Single substitutions in a minibinder against an ASCH domain-containing protein

The target is an ASCH domain-containing protein from unclassified Caudoviricetes.

Target sequence: MQYRTNEYNADLHDKFSALSVNQPFADMISKGIKKIEVRSRATKHRGDILIVSSKKVFDGYEYKDEYRIGVSICRVELYDCKLLKECSEEELSSACLKREDLIKALKSGHYAWFLKNPIPVIEFPVKGQLGIFSLVYDKDFILDYPMSSSFKPIK

Starting binder sequence: MDEEEILRIVQEFKDAENSNKEEPIFSEYDPKTREITIRGLSAEEAKKLISEFKKEGFTVKPRSYRSKGKLVVEARLLKDGKEIAKIRIIF

In silico complex, binder last:
């Protein structure tokens, strides 16, 4: 048997859009509790996005050993984006933000990114990046979760 | 045979990667359970190793769990529908 030395075949892997989210919010998204992600910028991305947990805990939360950090968590569908001030009270509650953080985000003209249909994925170490970023993943490894999959890789 | 091929792939991978590393990749094989435990892999190295098994014709069935506070990514390696071995990557 020989180890390959000359090239990595990119056609064996697919690119996925990913979003890094601080704990505890990444876990809340995976549980379907947090249905909007609040960001300073809008996005035109729609469809599947892989949620990865950052290595940080969000300001105002204590670190807990149970938090999954620095790993892939779930895939969700990003299906809408609008100004946070245009959201209903029920939608705002689903951001799962403390009142002071929600007020600051509203005053700053932040956006709600709407998420649905979380599906667990294999946990795998991932270094997050700002905003939506691309990951090169082996789809059969990461997305071959035993339940079901409608996730399609982005070409 | 297929078990020996898996062990050779792991050893050759370790030899190639360890030549340029400060912290070596370690592996241990338990023939009773047919489990290969691997430590010291980066995420990128783990992806490369899994890709090598697929290129050699193995089907890879992954799962993840935590053991003693560490993330374990376990991959069952199958050929012709038969599980040949398991790789346990401890991060």

Nothing here has been assayed, and all structures and effects on binding are computed predictions.

The first design puts phenylalanine in place of Arg66, a residue on binder strand 3 that forms a salt bridge with target Glu123. In short, predicted binding is far worse than for the starting design. The variant cannot be placed on the target with confidence. Phenylalanine cannot pair with a carboxylate, so loss of the salt bridge is a plausible cause. The starting design remains the parent, meaning the best design so far.

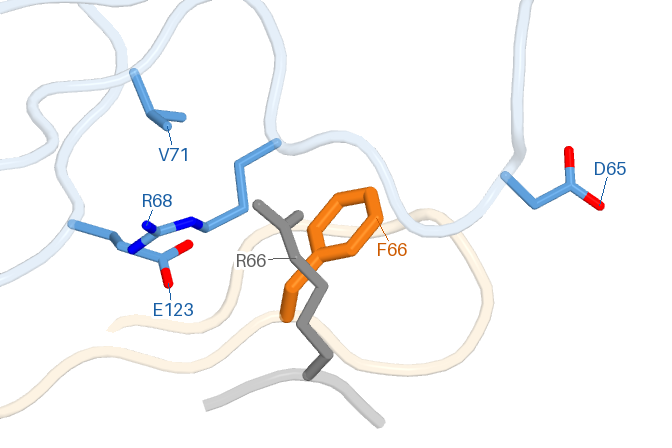
Phenylalanine (orange) in place of Arg66 (gray), overlaid on the parent's pose, with target Asp65, Arg68, Val71 and Glu123 in blue. Dashes in these pictures mark polar contacts in a single prediction; the description keeps to bonds found in a majority of the models.

The next design has lysine in place of Ile9, which lies in helix 1 and makes no consistent target contact. This mutant is expected to bind more avidly than the parent, and the change is carried forward. Lys9 makes no consistent contact either. The binder shifts, separating its Lys47 from target Tyr137 and its Ile50 from target Phe141. These contacts do not explain the gain.

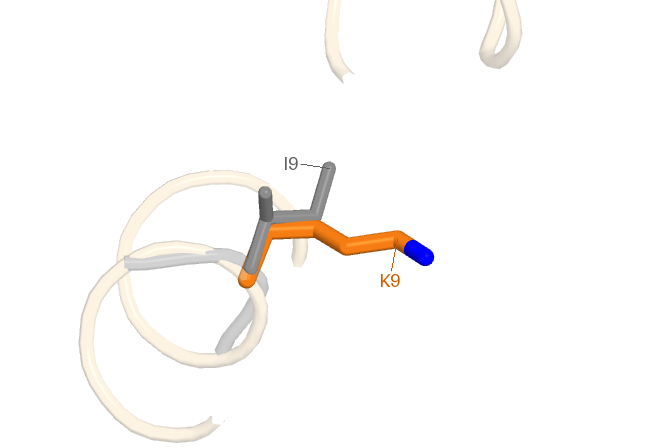
Lysine in place of Ile9, with the old binder overlaid on the new pose and no target residue near enough to draw.

In helix 2, tyrosine is placed at Ala43, which rests against target Pro125. In this variant the modelled interaction is greatly weakened, and alanine stays. No reliable binding arrangement emerges. Probably a site that suits a methyl group cannot accommodate a phenol ring.

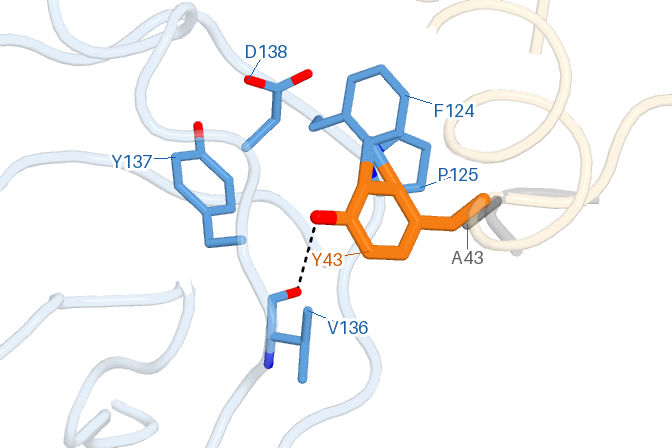
Tyrosine in place of Ala43, with target Phe124, Pro125 and Tyr137.

On strand 3, phenylalanine goes in place of Arg63, which only grazes target Ile122. Compared with the parent, this change is predicted to reduce affinity, and it is dropped. The ring makes similarly marginal contact with Ile122, leaving the loss unexplained.

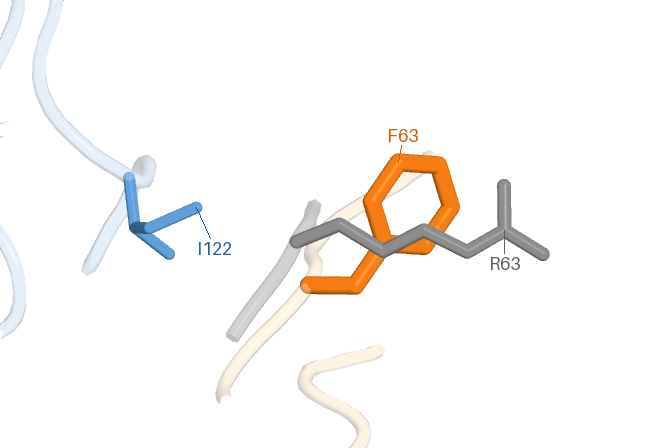
Phenylalanine in place of Arg63, with target Ile122.

Another design has tryptophan in place of Lys47, a helix 2 residue that lies against target Phe124 and hydrogen bonds to the backbone of target Val136. Incorporating it is expected to boost affinity, and this design becomes the parent. Trp47 touches target His13, Phe124, Tyr137, Asp138 and Phe141, and makes a backbone hydrogen bond to His13. Binder Ile50 regains target Phe141, and binder Ser51 meets target His13. The broad indole probably covers this aromatic patch better than a slender, charged lysine.

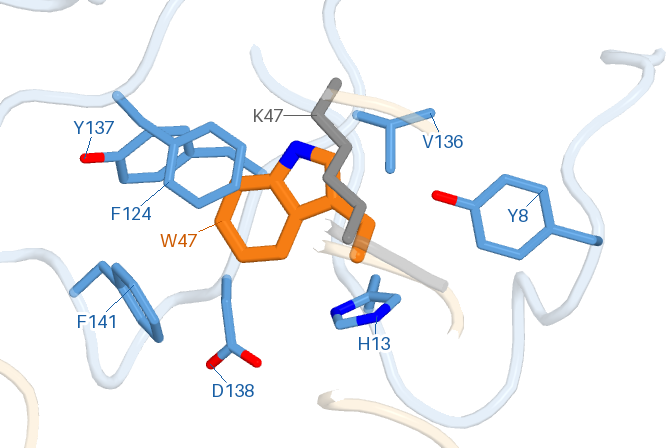
Tryptophan in place of Lys47, with target His13, Phe124, Tyr137, Asp138 and Phe141.

Glycine in place of Lys68 alters a binder loop residue with no persistent target contact. The prediction, in brief, is about the same binding, so the parent stands. Gly68 also stays off the target, although the binder moves and its Glu17 forms a salt bridge with target Arg4. That added charge pair brings no evident net benefit.

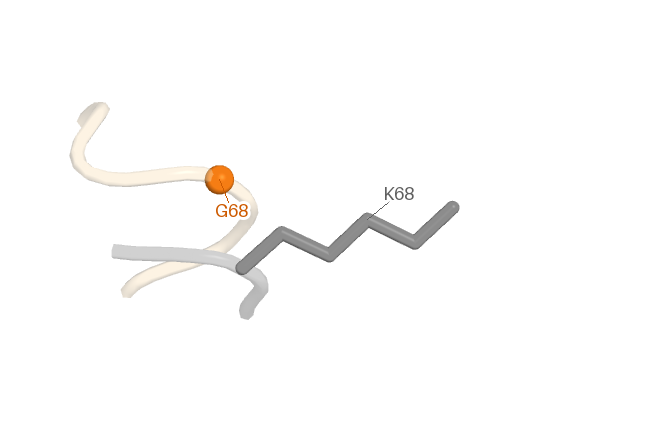
Glycine in place of Lys68, with no target residue near enough to draw.

On strand 4, histidine goes in place of Val73, which touches target Phe124. The mutant is predicted to bind far less avidly than the parent and is discarded. His73 reaches target Phe124 and Phe141, but binder Ala43 loses Phe124, Ile50 loses Phe141, and Trp47 loses its backbone hydrogen bond to target His13. A larger, polar ring seems to disturb the surrounding hydrophobic fit.

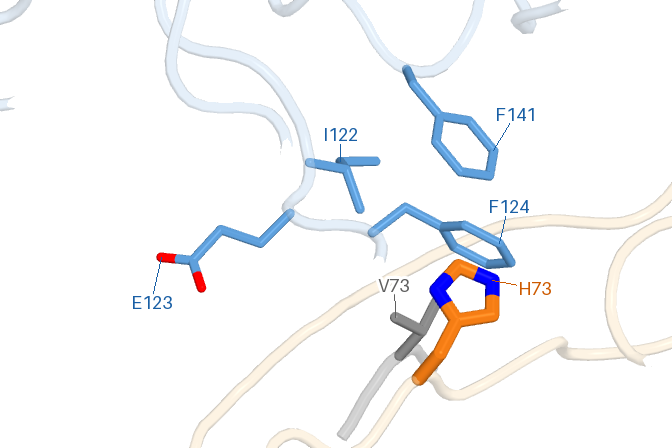
Histidine in place of Val73, with target Ile122, Glu123, Phe124 and Phe141.

Next is methionine in place of Pro62, a strand 3 residue set against target Ile122 and Phe141. In this variant the computed interaction is much weaker, and proline is retained. Met62 keeps only Phe141, and the binder shifts. Its Trp47 loses the backbone hydrogen bond to target His13, Ser51 leaves that histidine, and Leu71 leaves target Phe124. The compact, rigid proline may help seat the strand in a way that flexible methionine cannot.

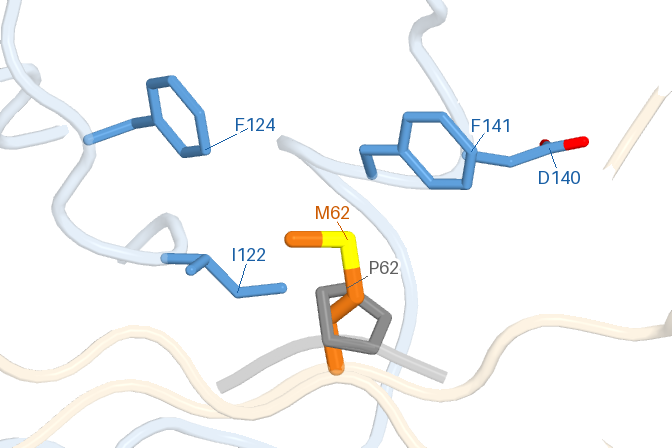
Methionine in place of Pro62, with target Ile122, Phe124, Asp140 and Phe141.

Glutamate in place of Lys55 reverses the charge of a helix 2 residue touching target Leu12. Relative to the parent, it is predicted to roughly preserve affinity, and it is not adopted. Glu55 still touches Leu12 despite a shift in pose, suggesting that this contact depends little on the sign of the charge.

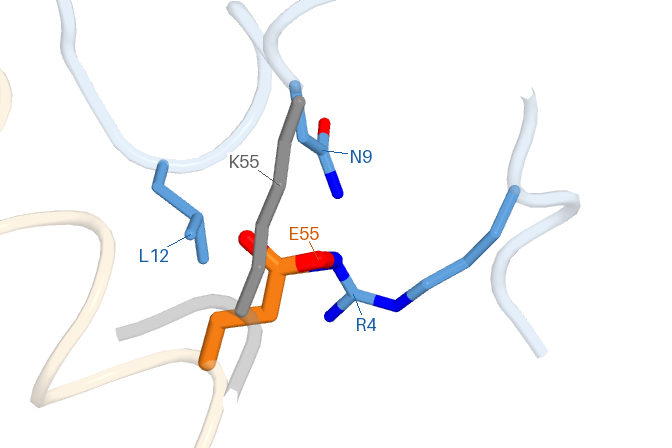
Glutamate in place of Lys55, with target Arg4, Asn9 and Leu12.

The following design has leucine in place of Ala43, which in this parent contacts target Phe124 and Pro125. Incorporating leucine is expected to reduce affinity, so alanine stays. The binder moves, and Leu43 keeps Pro125 but exchanges Phe124 for target Val126. Together with the tyrosine result, this suggests that a small side chain lets helix 2 sit close to the target.

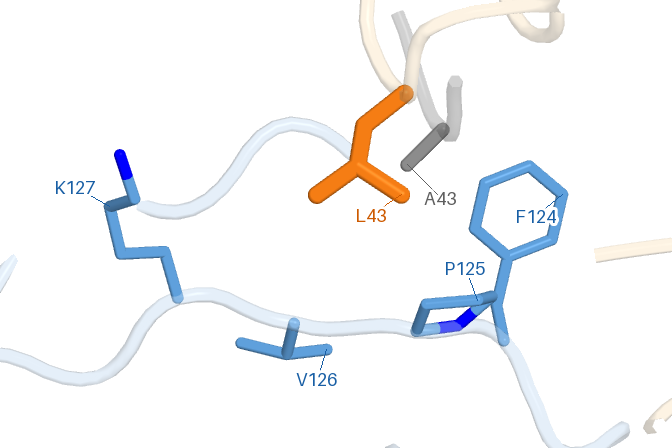
Leucine in place of Ala43, with target Phe124, Pro125, Val126 and Lys127.

Leucine then goes in place of Trp47, which spans target His13, Phe124, Tyr137, Asp138 and Phe141. Put briefly, predicted binding is worse, and tryptophan is kept. Leu47 touches target Phe124, Val136, Tyr137 and Phe141 but gives up Asp138 and His13, including the backbone hydrogen bond. Binder Ser51 also loses His13. A smaller hydrophobic group apparently cannot match the indole's reach.

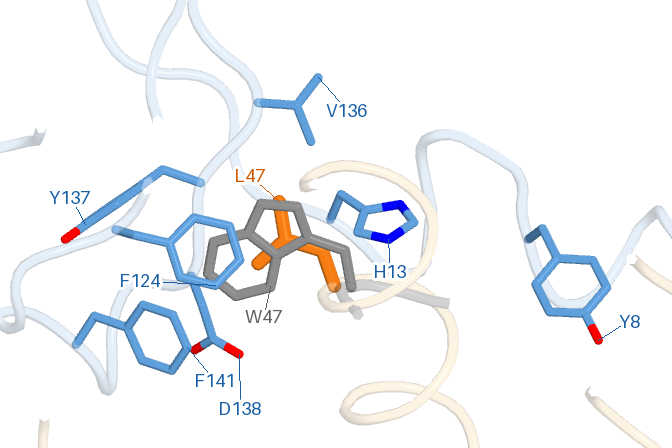
Leucine in place of Trp47, with target His13, Phe124, Val136, Tyr137 and Phe141.

One helical turn along, phenylalanine goes in place of Ser51, which hydrogen bonds to target Asn9 and touches Asn9, Leu12 and His13. This mutant is expected to bind more avidly than the parent and succeeds it. Phe51 leaves Asn9, keeps Leu12 and His13, and extends to target Val136 and Asp138. Binder Trp47 releases His13, now touching Val136 and hydrogen bonding to its backbone. The new ring probably fills space that serine leaves open, outweighing the lost polar contacts.

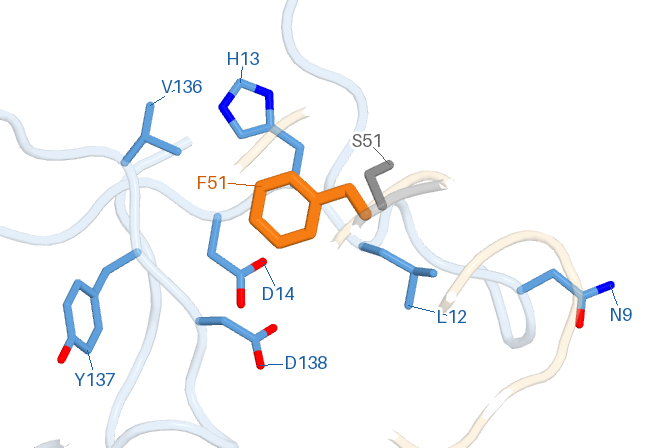
Phenylalanine in place of Ser51, with target Asn9, Leu12, His13, Val136 and Asp138.

The next change is glutamine in place of Trp47, which now covers target Phe124, Val136, Tyr137, Asp138 and Phe141. In this variant the predicted interaction is greatly weakened, and the parent stands. Gln47 hydrogen bonds to the backbones of Val136 and Asp138 but otherwise touches only Phe124 and Phe141. As the binder shifts, its Val73 gains target Ile122, while Ile50 loses Phe124 and Phe51 loses Val136 and Asp138. Hydrogen bonding appears to be a poor substitute for aromatic surface here.

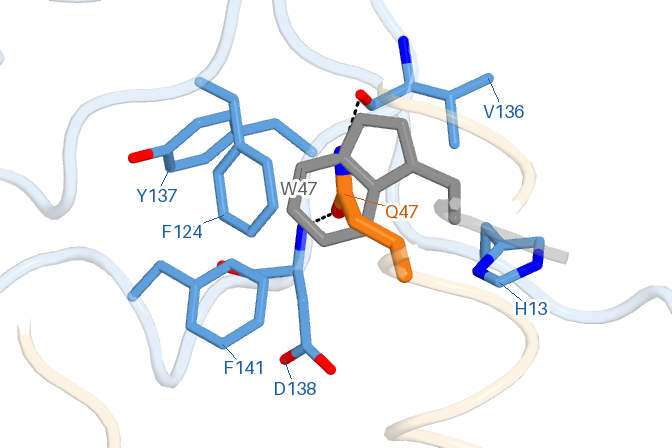
Glutamine in place of Trp47, with target Phe124, Val136, Asp138 and Phe141.

Leucine in place of Trp47 returns, now beside Phe51, removing the indole that covers this same patch and bonds to the backbone of target Val136. Compared with the parent, it is predicted to reduce affinity and is dropped. Leu47 contacts target Tyr8, Phe124, Val136 and Phe141, with a backbone hydrogen bond to Tyr8, but misses Tyr137 and Asp138. Binder Ile50 loses Phe124, and Phe51 loses Val136. Tryptophan may therefore support its neighbours' contacts as well as making its own.

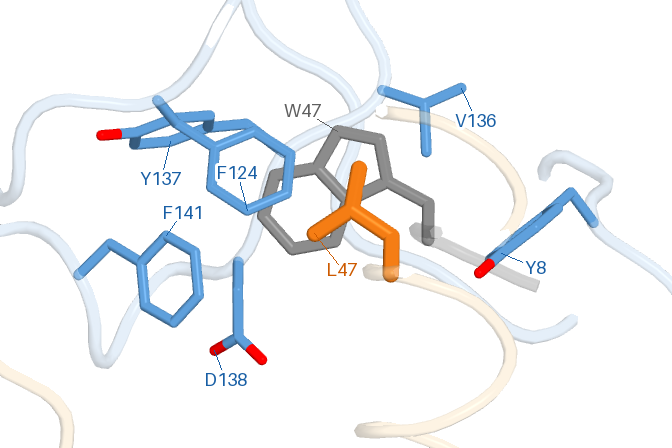
Leucine in place of Trp47, with target Tyr8, Phe124, Val136 and Phe141.

At the binder's C terminus, tryptophan goes in place of Phe91, which lies against target Phe124 and Pro125. Incorporating it is expected to leave affinity about the same, and phenylalanine stays. Trp91 touches the same residues, so the larger ring seems tolerated without adding anything useful.

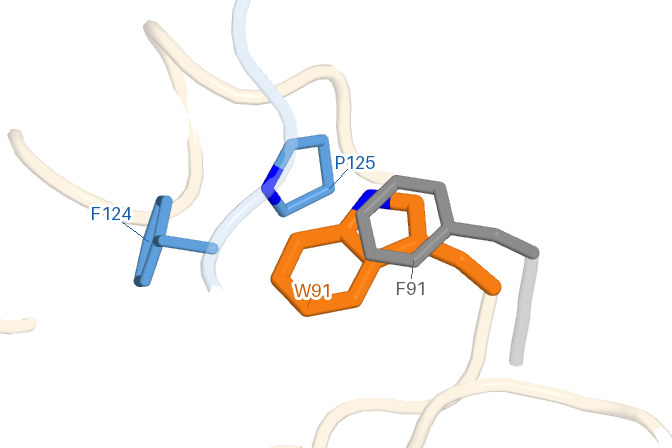
Tryptophan in place of Phe91, with target Phe124 and Pro125.

In helix 2, arginine goes in place of Lys54, which lies against target Asp138 and forms salt bridges with Asp138 and Asp140. In short, predicted binding is worse, and lysine is retained. Arg54 keeps the salt bridges but loses the close packing against Asp138, and binder Ile50 parts from target Phe141. The bulkier guanidinium may fit less well despite carrying the same charge.

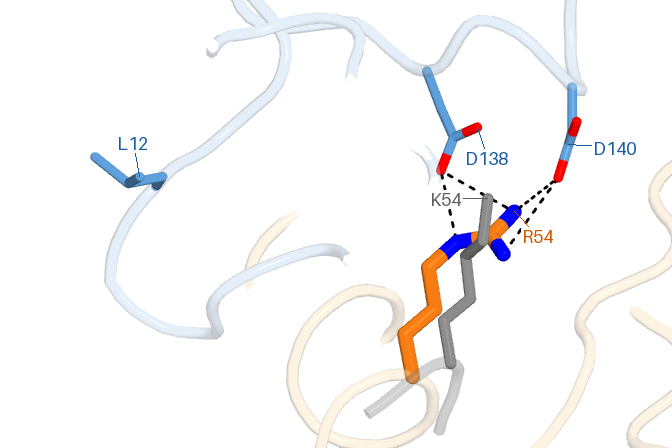
Arginine in place of Lys54, with target Leu12, Asp138 and Asp140.

The best design overall has lysine in place of Ile9, tryptophan in place of Lys47 and phenylalanine in place of Ser51. It is predicted to bind far better than the starting design, and its interface is modelled with confidence.

Final binder sequence: MDEEEILRKVQEFKDAENSNKEEPIFSEYDPKTREITIRGLSAEEAWKLIFEFKKEGFTVKPRSYRSKGKLVVEARLLKDGKEIAKIRIIF

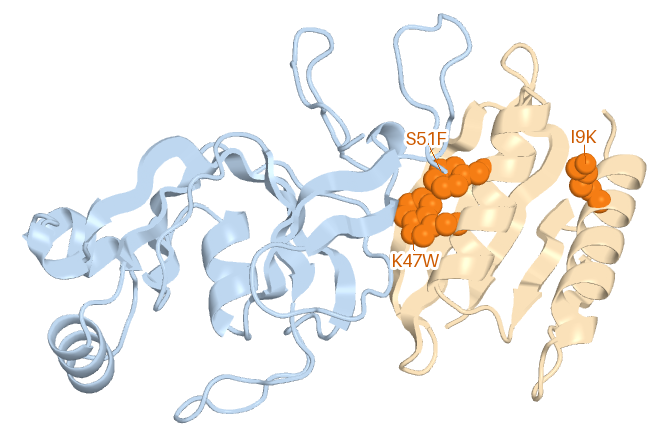
The final complex, with the target pale blue, the binder pale orange and side chains that differ from the start as orange spheres.

The predictions favor a binder that covers the hydrophobic surface around target Phe124, Pro125 and Phe141 and extends toward Val136, Leu12 and His13. On helix 2, they favor tryptophan at 47 and phenylalanine at 51, with a small alanine at 43. On the strands, compact Pro62 and Val73 are preferred to the replacements tried, and either phenylalanine or tryptophan serves at terminal position 91. Binder Ala46, Ile50 and Leu71 complete the nonpolar face, and Ser64 hydrogen bonds to the backbone of target Glu123, although none of these is varied.

Around this face, the predictions favor Arg66 opposite target Glu123 and Lys54 opposite target Asp138 and Asp140. They also favor binder Lys9, for no reason evident in the contacts. They disfavor bulk at binder position 43, leucine or glutamine at 47, arginine at 54, methionine at 62, histidine at 73, and phenylalanine in place of the arginine at either 63 or 66.